The target is the Thoeris anti-defense 2-like domain-containing protein from Caeruleovirus.

Target sequence: MGMNCHYYDNVLPLLEEGKKFRRESWHKDVFLYYIPGHELSAALKYGYGEYIGEPRFEGTVVMRTALNTLCMGYQPSDRDRDANDWTLVE

Starting binder sequence: SLKMRKKKYIIKRNNEIIDALVKKVEAWEKKNGKLLAPSKATEFNDKGNELKSYLGEEGPGWSEAEIEAGLDEFEKIMSDLLDSLLQ

Here is the predicted structure of the unmutated complex.
Amino acid sequence: MGMNCHYYDNVLPLLEEGKKFRRESWHKDVFLYYIPGHELSAALKYGYGEYIGEPRFEGTVVMRTALNTLCMGYQPSDRDRDANDWTLVE
Amino acid sequence: SLKMRKKKYIIKRNNEIIDALVKKVEAWEKKNGKLLAPSKATEFNDKGNELKSYLGEEGPGWSEAEIEAGLDEFEKIMSDLLDSLLQ
Repeated sequence: MGMNCHYYDNVLPLLEEGKKFRRESWHKDVFLYYIPGHELSAALKYGYGEYIGEPRFEGTVVMRTALNTLCMGYQPSDRDRDANDWTLVE
Repeated sequence: SLKMRKKKYIIKRNNEIIDALVKKVEAWEKKNGKLLAPSKATEFNDKGNELKSYLGEEGPGWSEAEIEAGLDEFEKIMSDLLDSLLQ
């Protein structure tokens, strides 16, 4: 049995460090990870940032779903926020 | 403890149920030569996570019969949702 984190607020800083987490109750192939905003800057279209100033992407939490899609912009439900079964994914 | 064993059982059954539905999606994708639309995949995933979280949190406190009824309902809800999404 690995250590579980209680509360999503304790998990988020670890996601921001590059760790992956999921709830133990989720399907085994589902997990969260974090994309820092600077890694998203390659998605700027030509001239976008330079032309209108220097906007920056915020980082985002991404969920890999059981259907092998990536759902951008994960936000915890109240149940997820209070959960005590957040588990590190190796 | 009994609650921990029930929780592990519920998680195992939830995985089995979702694994079977994922295989159904994979078969549909192969047959149709296209992937399920991302918005539909998100809808399926979100509903599954909601119901699995509910079962995993509340189910360990139920009787075995109630757990089986909850798992049967979970399977039906997710199967019906998936059938709708594959229309």

All structures and binding outcomes described here come from a predictive model, and none has been measured.

Q: Trial 1 changes aspartate 46 to tyrosine in the binder's second helix. How does this compare with the starting design?

A: Predicted binding is about the same. Asp46 has no steady partner, whereas Tyr46 rests against the target's Cys71, as does binder Thr42 in this variant. These contacts bring no clear benefit, so the starting design remains the template, the best design so far and the basis for the next trial.

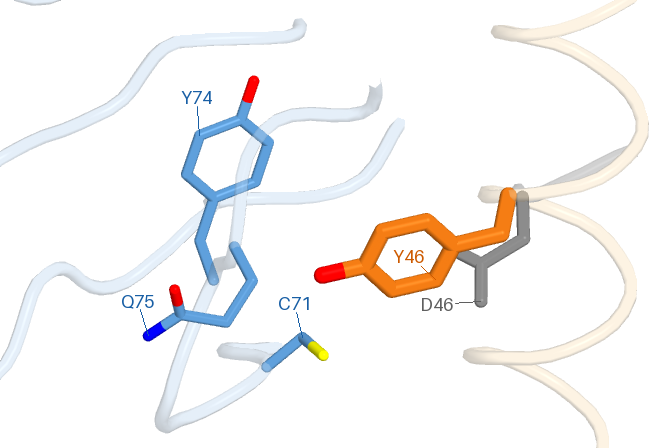
Aspartate 46 to tyrosine, with the old side chain in gray, the new one in orange, and target residues Cys71, Tyr74 and Gln75 in blue. These views use one predicted model apiece and draw its polar contacts as dashes; the discussion ignores those that don't recur across predictions.

Q: What happens when trial 2 changes alanine 41 to phenylalanine, also in the second helix?

A: The variant is expected to be a weaker binder and is dropped. Ala41 tucks its methyl group against the target's Leu67 and Thr69. With phenylalanine, the model cannot place the binder reliably, perhaps because a rigid aromatic ring needs more room than this spot offers.

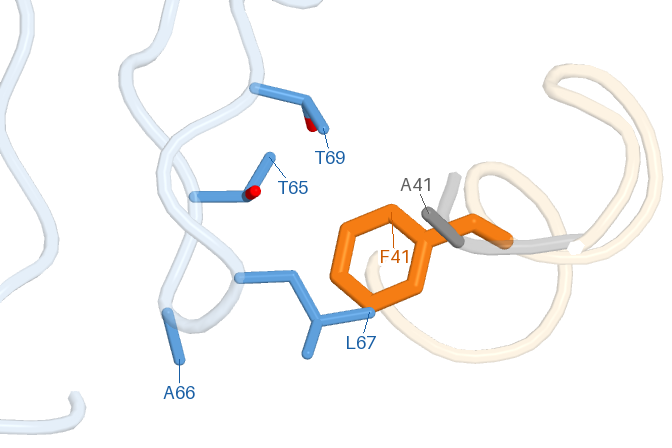
Alanine 41 to phenylalanine, beside target residues Thr65, Ala66, Leu67 and Thr69.

Q: Trial 3 moves to the first helix, changing isoleucine 18 to glutamine and aspartate 19 to arginine. What follows?

A: The pair is predicted to weaken binding, so the template stands. Ile18 lies against the target's His27, while Asp19 hydrogen bonds to that histidine and forms a salt bridge with target Lys28. The variant has no dependable binding position. Arginine may repel the lysine, and glutamine may cover the histidine ring less well, but their effects cannot be separated.

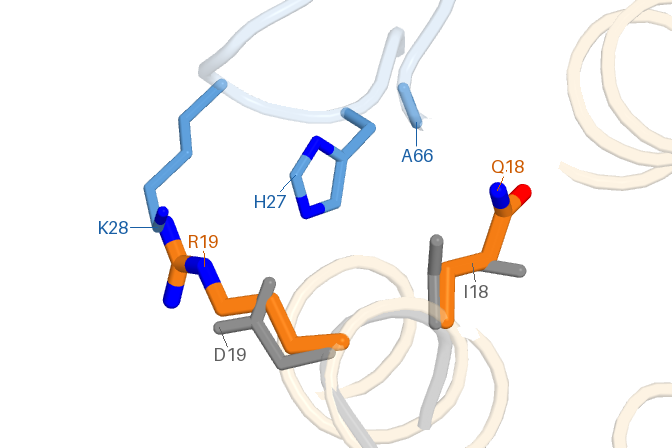
Isoleucine 18 to glutamine and aspartate 19 to arginine, overlaid on the template's pose near target His27, Lys28 and Ala66.

Q: How does the binder fare in trial 4, which changes asparagine 15 to valine in the first helix?

A: It is far less likely to bind, by the model, and valine is not kept. Asn15 sits against the target's His27 and Lys28 and hydrogen bonds to the lysine's backbone. No trustworthy complex emerges with valine. A nonpolar side chain that branches close to the backbone may suit neither this polar loop nor the binder's helix.

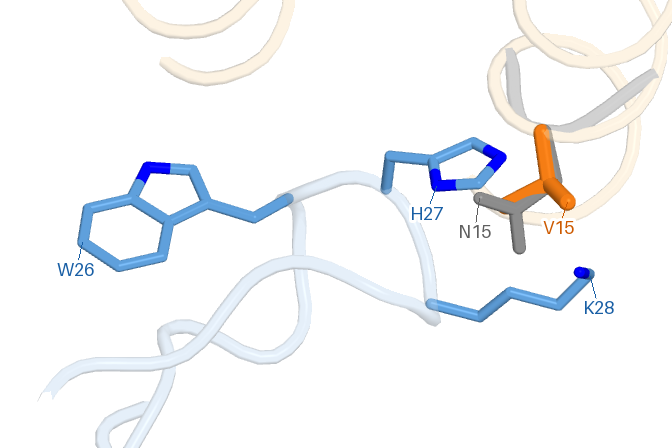
Asparagine 15 to valine, overlaid on the template's pose beside target Trp26, His27 and Lys28.

Q: Trial 5 changes aspartate 19 to proline in the first helix and glutamate 58 to valine in the second. What is the effect?

A: Predicted binding falls sharply, and both are discarded. Proline cannot reproduce the polar bonds from Asp19 to the target's His27 and Lys28, and it tends to break helices. Glu58 only grazes target Arg79, so proline is the likelier cause, although neither substitution is tested alone and the variant's placement is uncertain.

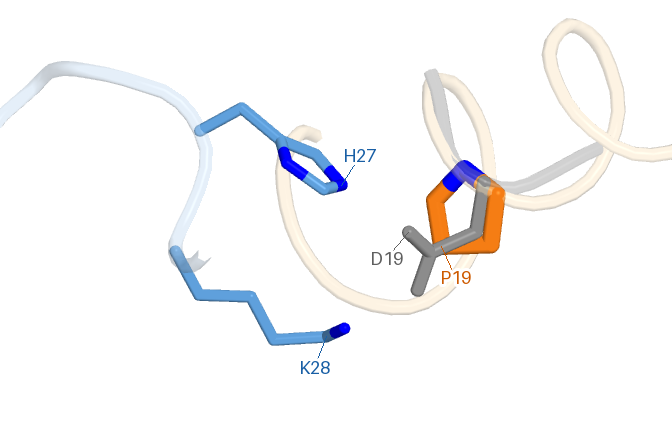
Aspartate 19 to proline, overlaid on the template's pose near target His27 and Lys28.

Q: What comes of trial 6, with threonine 42 to aspartate and serine 53 to glutamate in the second helix?

A: A weaker binder is expected, and the template is unchanged. Thr42 just brushes the target's Cys71, while Ser53 hydrogen bonds to target Arg23 and touches Arg79. An acid near those arginines looks attractive, yet the model finds no reliable arrangement, leaving no new contacts to explain the loss.

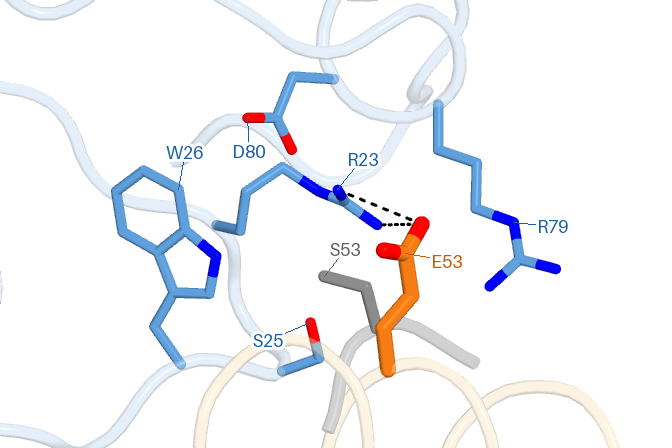
Serine 53 to glutamate, among target residues Arg23, Ser25, Trp26, Arg79 and Asp80.

Q: Trial 7 changes alanine 41 to isoleucine. How does the prediction respond?

A: It hardly moves, and alanine stays. Ile41 meets the same target residues, Leu67 and Thr69. The position evidently tolerates a larger aliphatic side chain, but the extra bulk reaches no new partner.

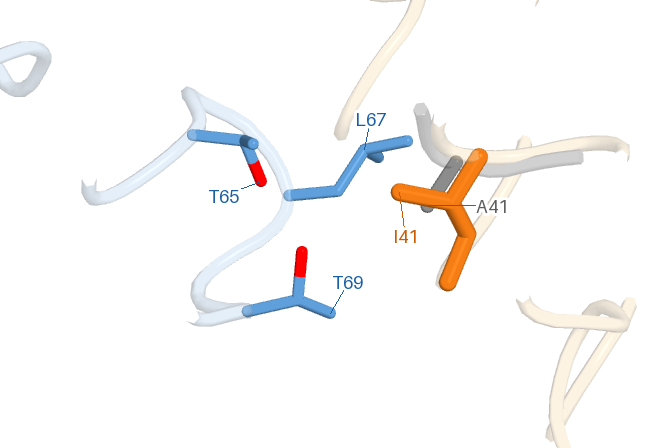
Alanine 41 to isoleucine, next to target Thr65, Leu67 and Thr69.

Q: Trial 8 combines lysine 8 to arginine in the first helix with threonine 42 to aspartate. What results?

A: The variant is about as likely to bind, by the model, and is not adopted. Neither residue at position 8 holds a steady contact, and Asp42 skims the target's Cys71 as threonine does. Elsewhere, binder Lys7 gains a salt bridge to target Glu24 while binder Ala41 loses touch with target Leu67, changes that may offset each other.

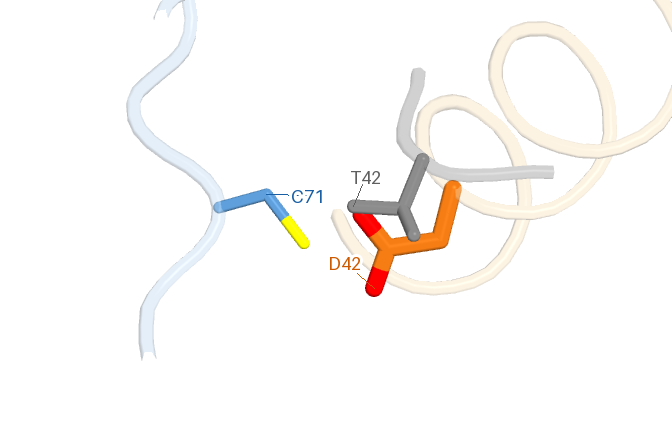
Threonine 42 to aspartate, near target Cys71.

Q: In trial 9, what does asparagine 45 to glutamine do in the second helix?

A: It is predicted to strengthen binding, and the variant becomes the template. Asn45 touches only the target's Thr65. Gln45 keeps that contact, reaches target Val30 and Met63, and hydrogen bonds to the backbone of Ala66. The extra methylene probably brings the amide within bonding range. Binder Pro38 and Thr42 also settle against target Thr69 and Cys71, respectively, while binder Lys52 leaves target His27.

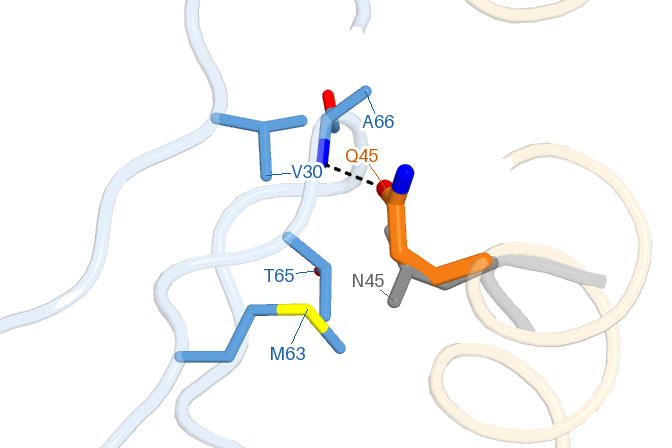
Asparagine 45 to glutamine, with target Val30, Met63, Thr65 and Ala66.

Q: Trial 10 changes serine 53 to glutamate on its own. How does it compare with the new template?

A: It is expected to be a weaker binder, so serine stays. The hydrogen bond to the target's Arg23 becomes a salt bridge, and Glu53 touches target Arg79, but it also approaches the like-charged Asp80. Binder Glu57 loses its own bridge to Arg23, and binder Thr42 and Gln45 lose contact with target Cys71 and Met63. The long side chain may gain its bridge at the expense of packing further along the helix.

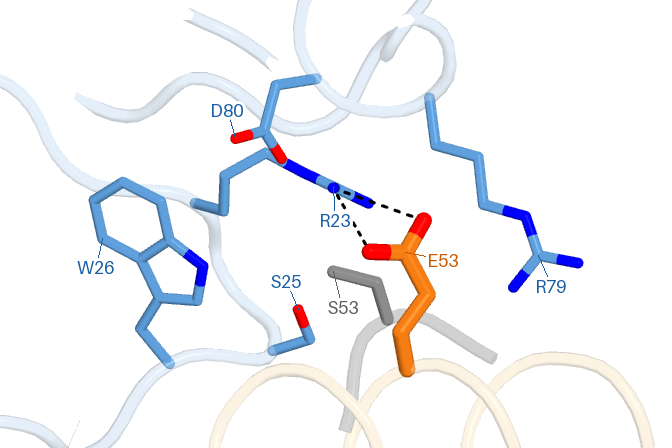
Serine 53 to glutamate, shown with target Arg23, Ser25, Trp26, Arg79 and Asp80.

Q: What is the outcome of trial 11, asparagine 49 to histidine in the second helix?

A: By the model, binding becomes much less likely, and the substitution is dropped. Asn49 lies against the target's Trp26, whereas the histidine variant has no well-defined placement. The ring may fit poorly in a space that suits a compact amide.

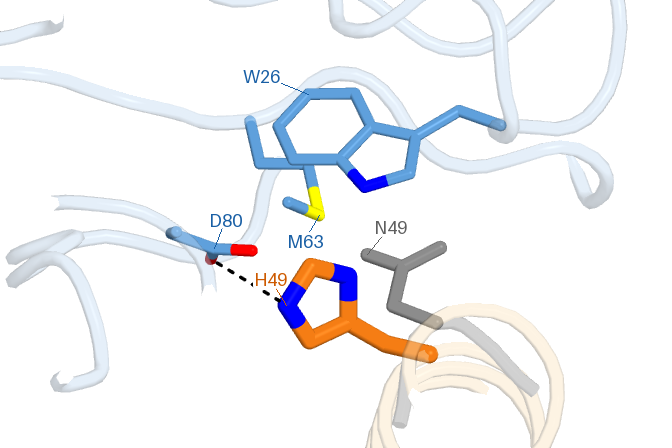
Asparagine 49 to histidine, near target Trp26, Met63 and Asp80.

Q: Trial 12 changes aspartate 46 to tyrosine in the template carrying Gln45. What happens?

A: A stronger binder is expected, and Tyr46 joins the template. Asp46 only brushes the target's Met63, but the tyrosine spreads across target Met63, Cys71 and Tyr74 and hydrogen bonds to the backbone of Gln75. The same substitution makes no clear difference in trial 1, and the two backgrounds differ only at position 45. Gln45 may therefore seat the helix so that the ring can reach this largely hydrophobic patch.

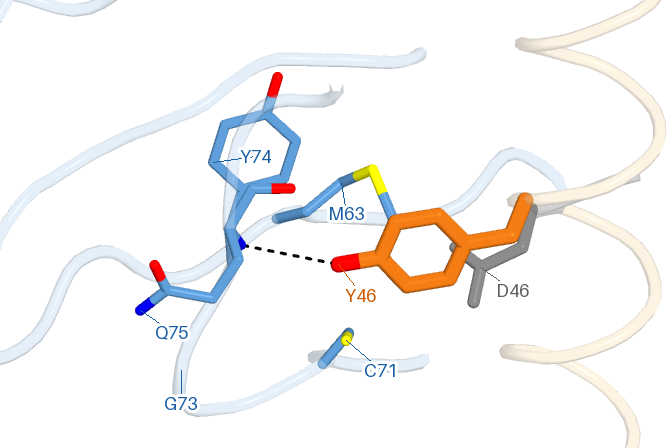
Aspartate 46 to tyrosine, with target Met63, Cys71, Gly73, Tyr74 and Gln75.

Q: How does asparagine 15 to glutamate perform in trial 13?

A: Predicted binding is essentially level, so asparagine remains. Glu15 still lies against the target's His27 and Lys28, trading the hydrogen bond to the lysine's backbone for a salt bridge with its side chain. Binder Lys52 also loses contact with target Trp26. Set beside the valine result, this suggests that position 15 needs a polar link to the loop, and that either kind serves.

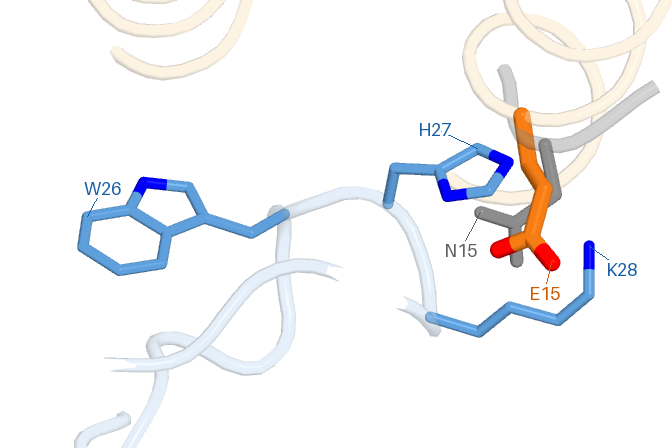
Asparagine 15 to glutamate, beside target Trp26, His27 and Lys28.

Q: Trial 14 changes isoleucine 18 to tyrosine and asparagine 49 to leucine, one in each of these helices. What is the result?

A: Together they are predicted to weaken binding greatly, and neither is kept. Tyr18 retains the target's His27 and adds Ala66, Leu49 retains target Trp26 and adds Met63, and binder Glu58 gains a salt bridge to target Arg79. However, binder Asn15 loses its packing and hydrogen bond with target Lys28. The added bulk may shift the first helix away from that loop, though the trial cannot show which substitution is responsible.

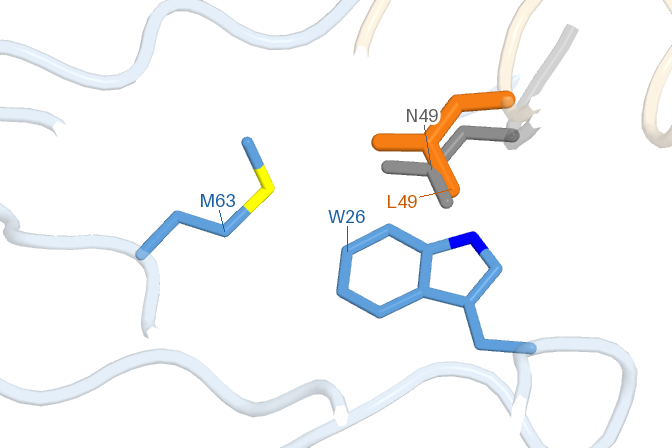
Asparagine 49 to leucine, next to target Trp26 and Met63.

Q: Trial 15 changes lysine 52 to serine and glycine 56 to valine, a turn apart in the second helix. What follows?

A: The variant is far more likely to bind, by the model, and becomes the template. Lys52 leans on the target's Trp26, and Gly56 has no steady contact. In their place, Ser52 hydrogen bonds to the backbone of target Ser25 and Val56 packs against that serine, which also gains a hydrogen bond with binder Ser53. Shortening one side chain may let the loop approach while valine fills a gap, but the credit belongs to the pair.

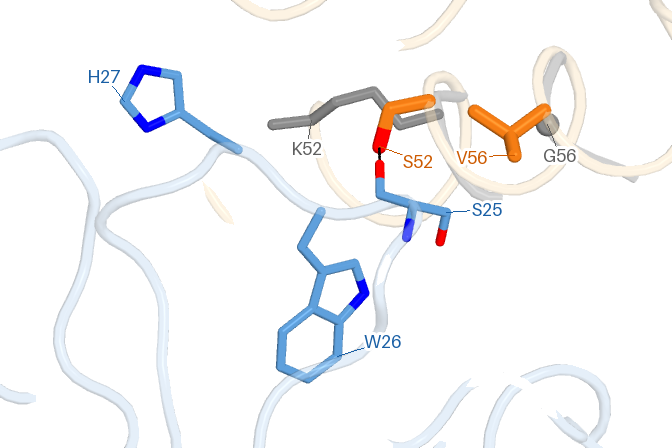
Lysine 52 to serine and glycine 56 to valine, with target Ser25, Trp26 and His27.

Q: What does alanine 41 to tyrosine do in trial 16?

A: It is expected to give a much weaker binder and is rejected. Alanine fits against the target's Leu67 and Thr69, while tyrosine leaves the model unsure where the binder sits. Since isoleucine is tolerated and phenylalanine is not, the likely problem is the size and rigidity of an aromatic ring.

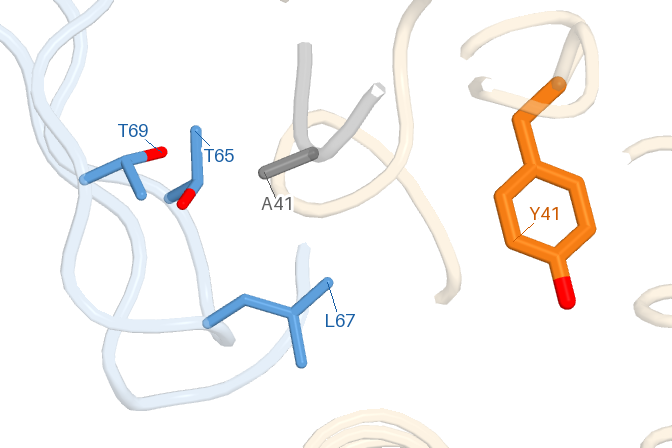
Alanine 41 to tyrosine, overlaid on the template's pose near target Thr65, Leu67 and Thr69.

Q: Trial 17 changes serine 53 to aspartate. How does the design fare?

A: Its predicted binding is about the same, and serine is retained. Hydrogen bonds to the target's Arg23 and Ser25 give way to salt bridges with target Arg23 and Arg79, close to the like-charged Asp80. Binder Glu57 loses its bridges to those arginines, so the new acid seems merely to take over an existing role.

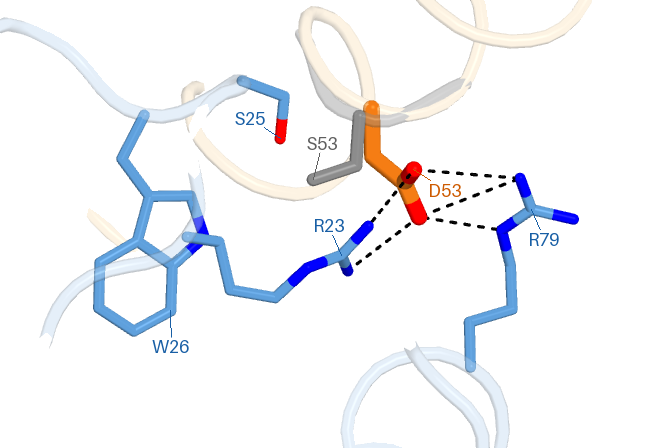
Serine 53 to aspartate, among target Arg23, Ser25, Trp26 and Arg79.

The best design overall is the template from trial 15, which is expected to be a far stronger binder than the start. It carries asparagine 45 to glutamine, aspartate 46 to tyrosine, lysine 52 to serine and glycine 56 to valine.

Final binder sequence: SLKMRKKKYIIKRNNEIIDALVKKVEAWEKKNGKLLAPSKATEFQYKGNELSSYLVEEGPGWSEAEIEAGLDEFEKIMSDLLDSLLQ

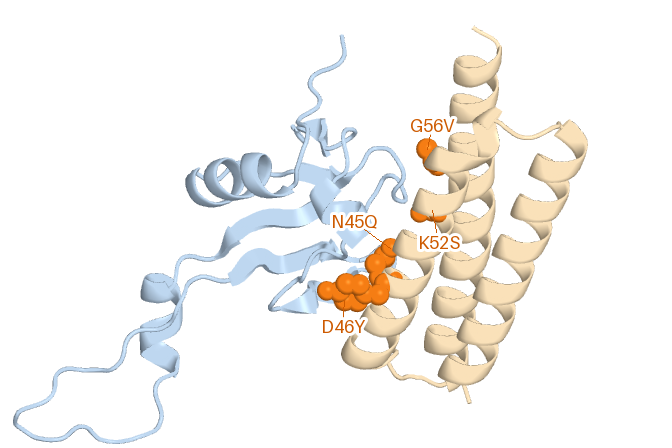
The final complex, with the target in pale blue, the binder in pale orange, and side chains that differ from the start as orange spheres.

Against this target, the predictions favor side chains that combine close packing with hydrogen bonds to the target's backbone. On the binder's second helix, that means glutamine at 45 reaching target Ala66 and, alongside it, tyrosine at 46 covering target Met63, Cys71 and Tyr74 and bonding to Gln75. It also means serine at 52 paired with valine at 56 against target Ser25. Position 41 suits alanine or isoleucine, 49 a compact asparagine, and 53 a short polar residue, with binder Glu57 supplying the charge for target Arg23 and Arg79.

On the first helix, the predictions favor a polar residue at 15, with Ile18 and Asp19 left in place against the target's loop at His27 and Lys28. Binder Val22, Val25 and Phe44 provide hydrophobic cover for target Leu67, though no trial varies them.

The predictions disfavor aromatic rings at 41, valine at 15, histidine at 49 and glutamate at 53, as well as the paired substitutions that replace Ile18 or Asp19. A new contact tends to offer little predicted benefit when it displaces one the binder already makes.